Side chains at the interface of a minibinder and a DUF3783 protein

An arginine stood out on one helix of the target, a turn away from a glutamate, so that an approaching binder met opposite charges side by side. Nearby lay largely nonpolar strands and another helix bearing glutamates. The target was a DUF3783 domain-containing protein from an Oscillospiraceae bacterium, and its partner was a 69-residue minibinder. All structures and outcomes here were computed predictions, unverified by measurement.

Target sequence: MKSHIRTIVTPKILFYGIEPGSPKGQALAELCRAQNILWEEVPSHRLGDPLGLLAGLSGFSPSAAPWEKETPAREAMVFCGLEEKTVRQLLSKMTQQSLQVELKAVMTAHNQKWPFGALLGELEKEHLALHQK

Starting binder sequence: NLSDEEILKSLAFEFIKEAKEEGYSIDDLDEIVKLAVKNKRIVDQYTKVYGPANEKKLRKYYFILLVRQ

Predicted starting complex, target first:
């Protein structure tokens, strides 16, 4: 019998900037429910927390200070621990329902330590570079 | 004065842009990766950043970038 140390992630999607009670928020939640995917909205007061903490990974701590940096005014979603096929299927269903979320990312070993707000900032920079000339 | 990682991302996004113009999407990830593995500039730059490239590693990298599109 061997023991090993590794991070176990329960698959979930983190949403930002999408009101849960809105028609769009409800449609996205239903898509997640239909696929048995956990989801939650990241509140503004947790923007300083590491992505890994928000995703439920062990070994991360809450931010000691509030997030005070500028935060993009765009909707976002971050796929945490989902299989590639599940992500592709969800994106396809979103397109079929005309549900657009401009900032999207997958949690990785590298970005899980980033404050969530810092990830949003990087996605905004990429979005602007890719979609504005 | 781009870092090696920034250069790799720029090459990869340009490659994805060209693939999209030819009708490829995230559903064609396997085909995109097979083309990327044959692209010497991408393979060499990937190797500078992450070490030796292979289809498995490039697939993970391109999946991440395609989601960000």

Below, positions up to 69 belong to the binder and higher numbers to the target. The arginine, R88, met I26 and D27 in a binder loop. In the binder's first helix, K9 paired with target E126, while F13 rested against E126 and L130. In its fourth helix, R59 and R68 formed salt bridges with target E84 and E126, respectively, and F63, I64 and V67 supplied nonpolar contact between them. Each design was made from the best so far, the incumbent.

When A to F at position 12, L to F at position 29 and A to L at position 36 were introduced, predicted binding improved. In the second helix, L29 had only grazed target E84, whereas the larger ring lay against E84 and R88. I26 and D27 also reached target S92, the latter by a hydrogen bond, and F63 reached R88. F12 and L36 made no lasting target contact, but could have helped through the fold. All three mutations were carried forward.

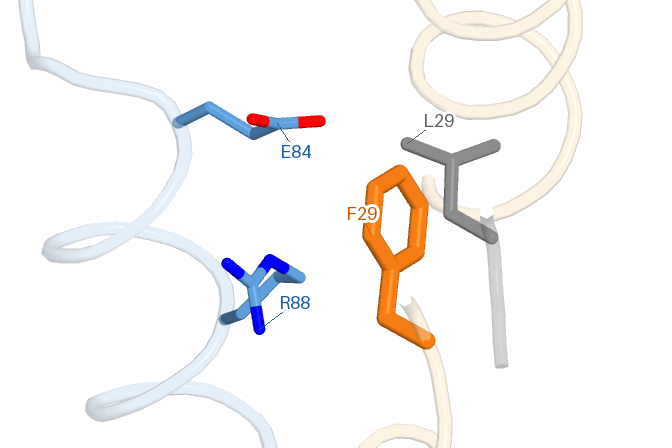
L to F at position 29 beside target E84 and R88, with the old side chain gray, the new one orange and target residues blue. Here and below, any dashes link polar atoms that lie close in one sampled model; the discussion ignores those that don't recur across predictions.

Given I to Q at position 26, I to S at position 64 and V to L at position 67, the design was expected to fall far short of the incumbent. I26 had covered target R88, L91 and S92, but glutamine only brushed R88. Serine gave up target T108, while L67 kept valine's partners on the strands. Lost nonpolar contact at 26 and 64 was a plausible cause.

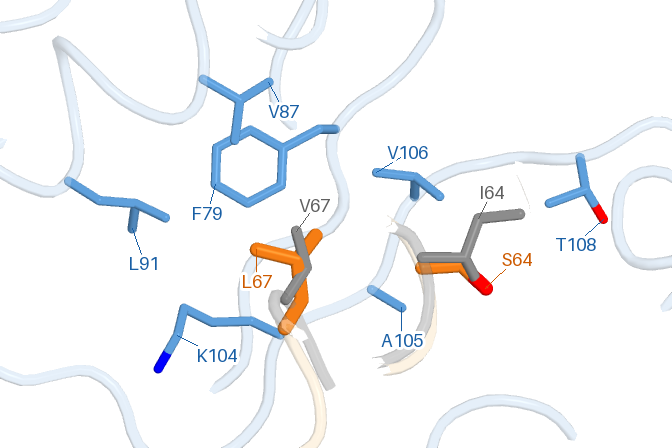
V to L at position 67 and I to S at position 64, with target F79, K104, A105, V106 and T108.

Modelled engagement of the target waned with R to W at position 59. Tryptophan lay against target E84 but could not replace arginine's salt bridge to it, and F29 lost its own contact with E84. The charge pair was apparently worth having, even with the positive target R88 nearby.

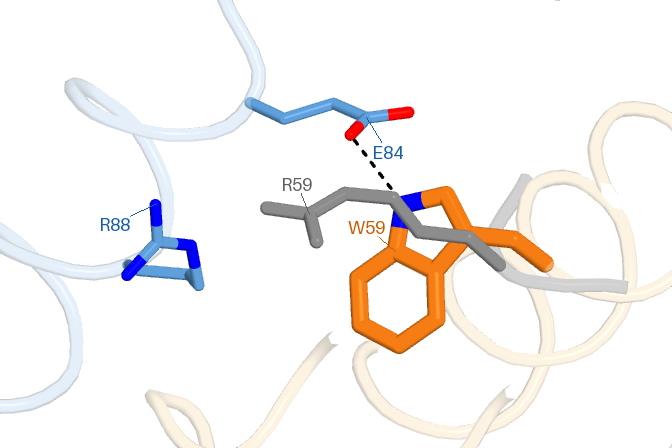
R to W at position 59, with target E84 and R88.

Against the incumbent, the design with K to P at position 9, F to I at position 13 and F to N at position 63 lost heavily on predicted affinity. The K9 bridge to target E126 vanished, and I13 met A129 and L130 instead of E126 and L130. N63 traded broad contact with target E84, V87, R88 and V106 for a hydrogen bond to R88. The binder shifted, gaining contacts near its N terminus while its loop let go of R88 and S92. Proline may also have disturbed the first helix.

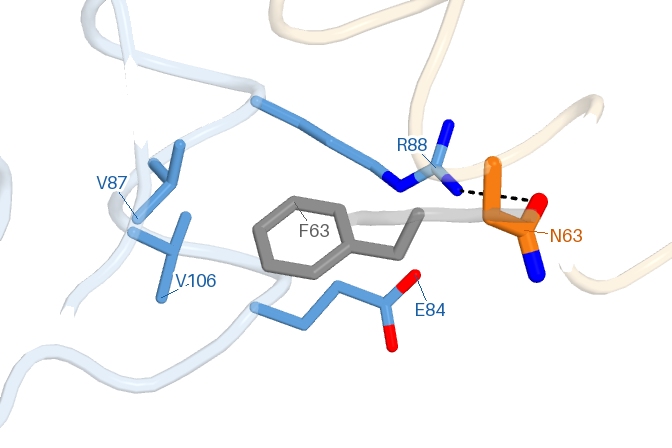
F to N at position 63, with target E84, V87, R88 and V106.

For I to E at position 7, E to K at position 21 and F to L at position 63, the computed change in binding was negligible. Positions 7 and 21 had no stable target partner before or after. Leucine retained target E84 and V87 but not R88 or V106. Binder D30 gained a salt bridge to R88, perhaps compensating, though it also approached the negative E84. The incumbent stayed.

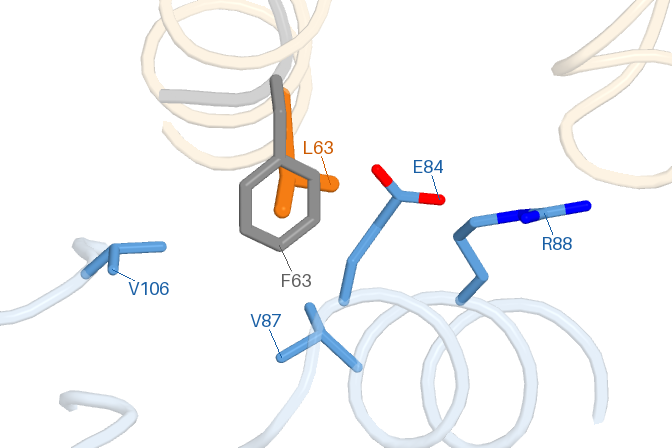
F to L at position 63, with target E84, V87, R88 and V106.

When F to A at position 29, R to K at position 59 and I to E at position 64 were introduced, predicted binding declined. Alanine scarcely reached target R88, and lysine, though still positive, did not keep the bridge to E84. E64 touched target V106 and T108, placing a charge by nonpolar surface. The loop lost its hold on S92, although D27 gained a backbone hydrogen bond to R88. Any of the mutations could have contributed.

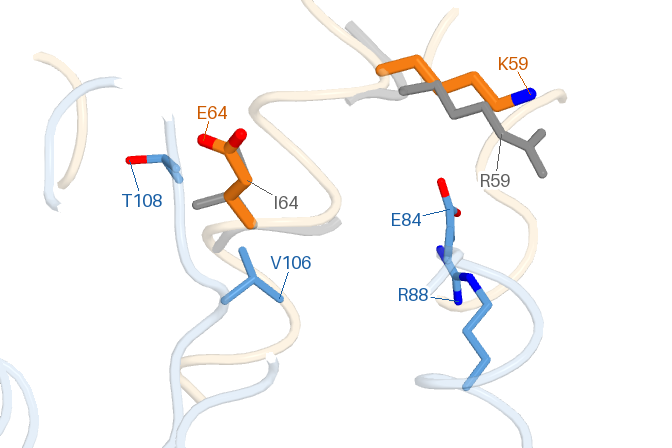
I to E at position 64 and R to K at position 59, with target E84, R88, V106 and T108.

Given F to M at position 29, R to M at position 59 and I to H at position 64, binding was expected to fall far below the incumbent's. M29 kept target R88 but lost E84, and M59 found no lasting partner. H64 lay against target V106 and T108, while F63 lost V106 and the loop lost S92. Weaker contact around E84 probably explained part of the drop.

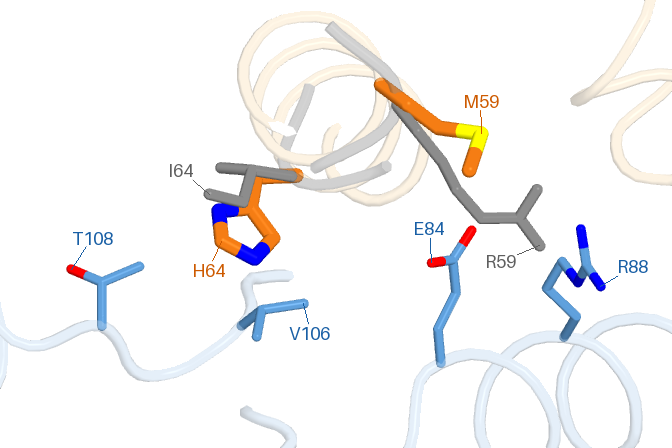
I to H at position 64 and R to M at position 59, with target E84, R88, V106 and T108.

Predicted engagement persisted essentially unchanged with D to E at position 44. Neither acid, in the third helix, made sustained contact with the target, and the mutation was not kept.

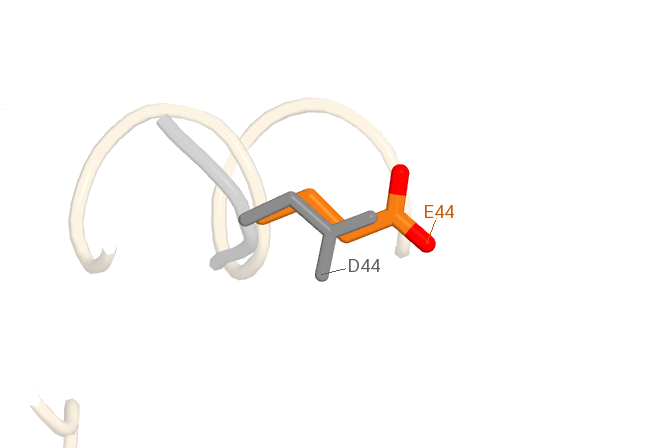
D to E at position 44, with no target residue near enough to show.

The design with I to T at position 26, D to N at position 27 and R to E at position 68 lost by a wide margin on predicted affinity. T26 only skimmed target R88, and N27 dropped the hydrogen bond to S92. E68 still touched target A105 and L123, but the reversed charge could not pair with E126. Separate parts of the interface thus seemed to suffer together.

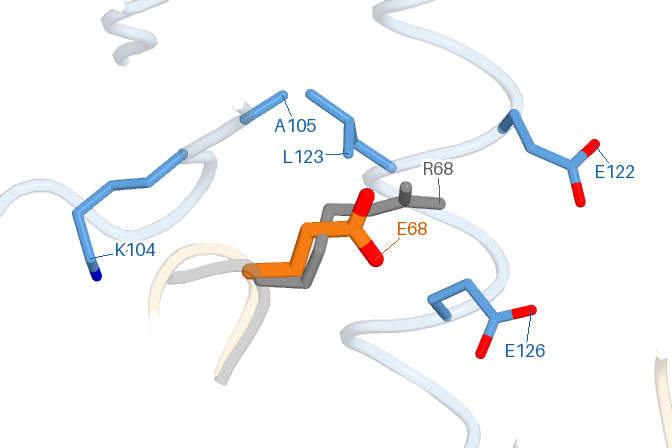
R to E at position 68, with target A105, L123 and E126.

For R to S at position 68 alone, the computed change in binding was a decrease. Arginine had lain along target A105 and L123 and bridged to E126, whereas the short serine merely grazed K104. Both reach and charge probably mattered.

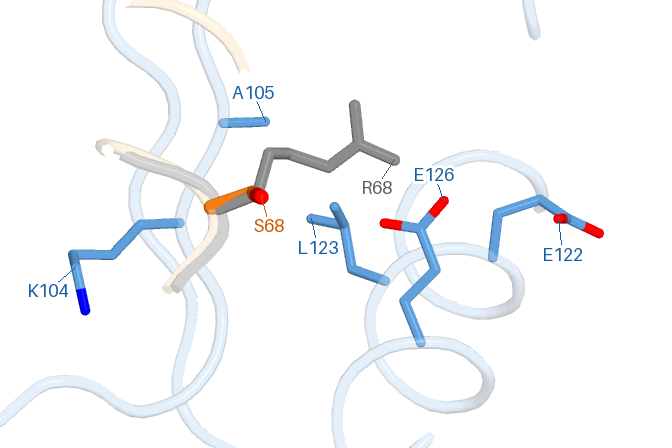
R to S at position 68, with target K104, A105, L123 and E126.

When F to I at position 13, K to P at position 17 and F to Y at position 63 were introduced, predicted binding declined sharply. I13 lost target E126 and L130, while tyrosine kept the old ring's partners except R88. Contacts with target S92 and T108 also went. Position 17 stayed off the interface, but proline, lacking a backbone amide hydrogen, may have disrupted its helix.

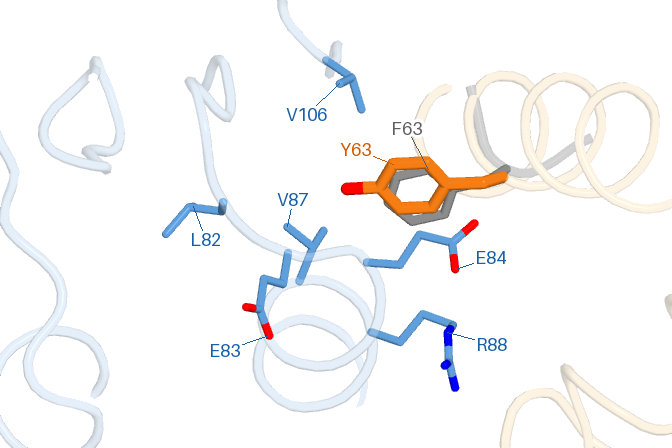
F to Y at position 63, with target E84, V87, R88 and V106.

Given L to Y at position 66, the design was expected to roughly equal the incumbent in binding. Neither side chain, in the fourth helix, held a target contact. The loop lost target S92 and F63 lost R88, without evident cost. The mutation was set aside.

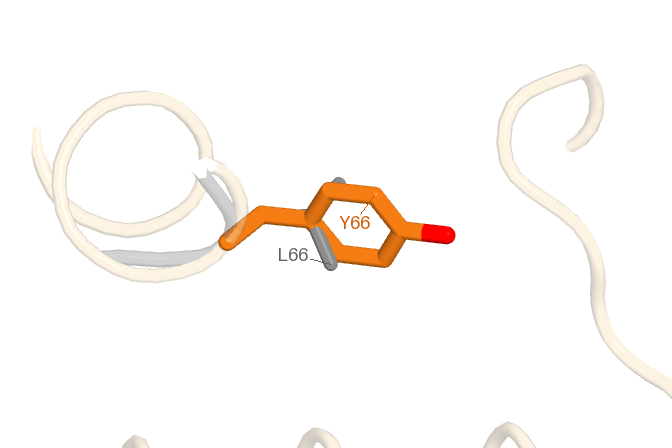
L to Y at position 66, with no target residue near enough to show.

Modelled engagement held about steady with F to L at position 63 alone. Leucine kept only target E84, and binder D30 again paired with R88 while nearing E84. The aromatic ring therefore appeared dispensable, but the incumbent remained.

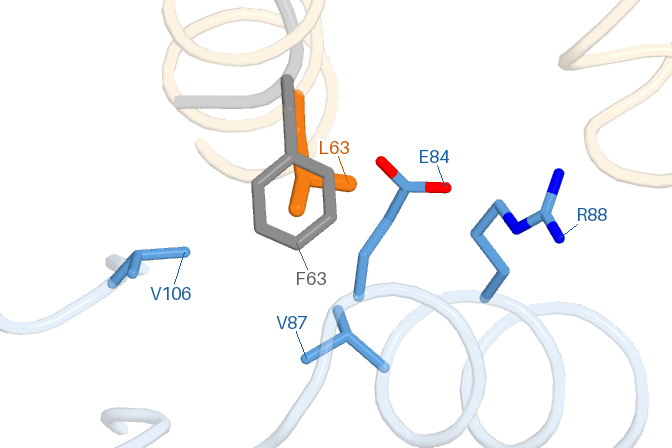
F to L at position 63, with target E84, V87, R88 and V106.

Against the incumbent, the design with K to H at position 9, R to N at position 59 and F to D at position 63 lost badly on predicted affinity. The binder could not be placed reliably, so its new contacts were unknown. Removing the salt-bridge partners of target E126 and E84 at positions 9 and 59, while putting an acid where a ring had met E84 and V87, plausibly spoiled the charge match.

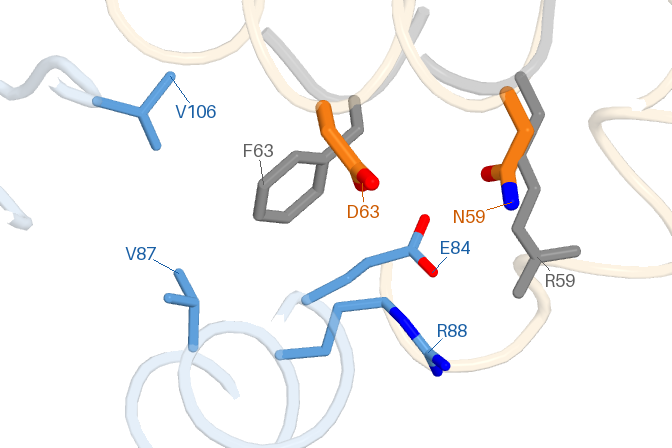
F to D at position 63 and R to N at position 59, overlaid on the incumbent's pose, with target E84, V87, R88 and V106.

For I to L at position 32, Y to L at position 62 and F to L at position 63, the computed change in binding was an increase. Positions 32 and 62 had no persistent target contact before or after, and L63 kept only target E84, so the contacts did not explain the gain. Since L63 alone had been neutral, one or both of the others may have helped the binder's internal packing. This design became the incumbent.

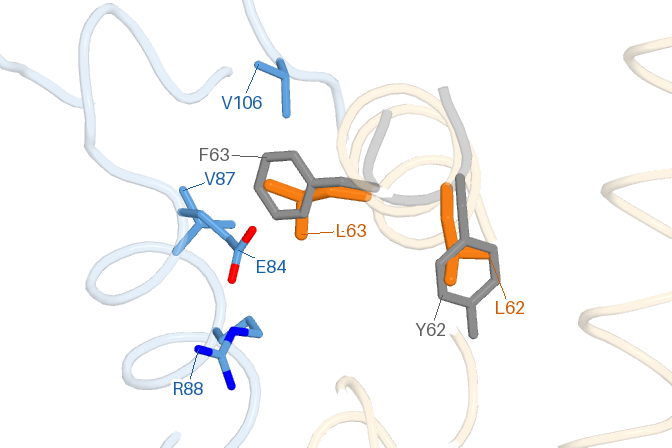
F to L at position 63 and Y to L at position 62, with target E84, V87, R88 and V106.

When L to Y at position 66 was introduced into this incumbent, predicted binding improved, and the mutation was kept. Leucine had made no stable target contact, and tyrosine only brushed target L91, thin evidence for a cause. The same mutation had earlier been neutral, suggesting that its value depended on the newly added leucines.

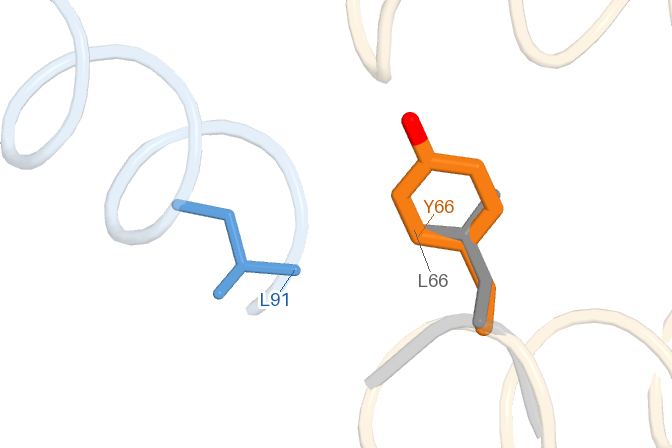
L to Y at position 66, with target L91.

That design was the best overall, with a confidently modelled interface and far better predicted binding than the start. It carried F12, F29, L32, L36, L62, L63 and Y66.

Final binder sequence: NLSDEEILKSLFFEFIKEAKEEGYSIDDFDELVKLLVKNKRIVDQYTKVYGPANEKKLRKYLLILYVRQ

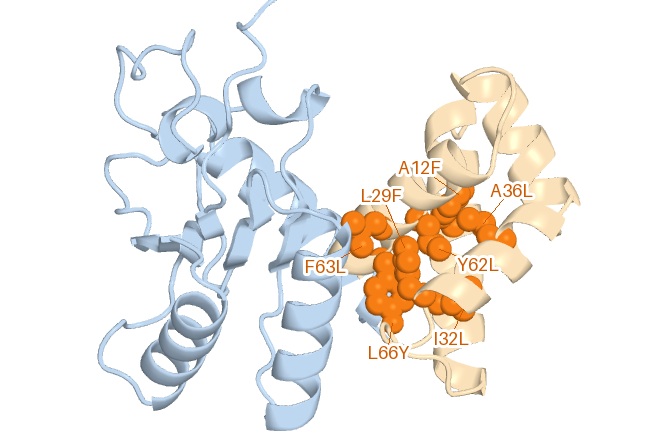
The final complex, with the target pale blue, the binder pale orange and side chains that differ from the start as orange spheres.

Overall, the predictions favored nonpolar contact flanked by salt bridges. Single mutations most clearly supported arginine at binder positions 59 and 68, facing target E84 and E126. Combined mutations suggested keeping K9 near target E122 and E126, an aromatic F13 against L130, an aromatic F29 across E84 and R88, a nonpolar I26 by R88 and L91, D27 to hydrogen-bond with S92, and a nonpolar I64 by T108. V67 covered the target strands, though it was never varied alone. Position 63 accepted leucine or phenylalanine, and tyrosine at 66 helped only alongside the added leucines. The predictions disfavored designs that removed either arginine, put polar side chains at 26, 63 or 64, or placed proline in the first helix.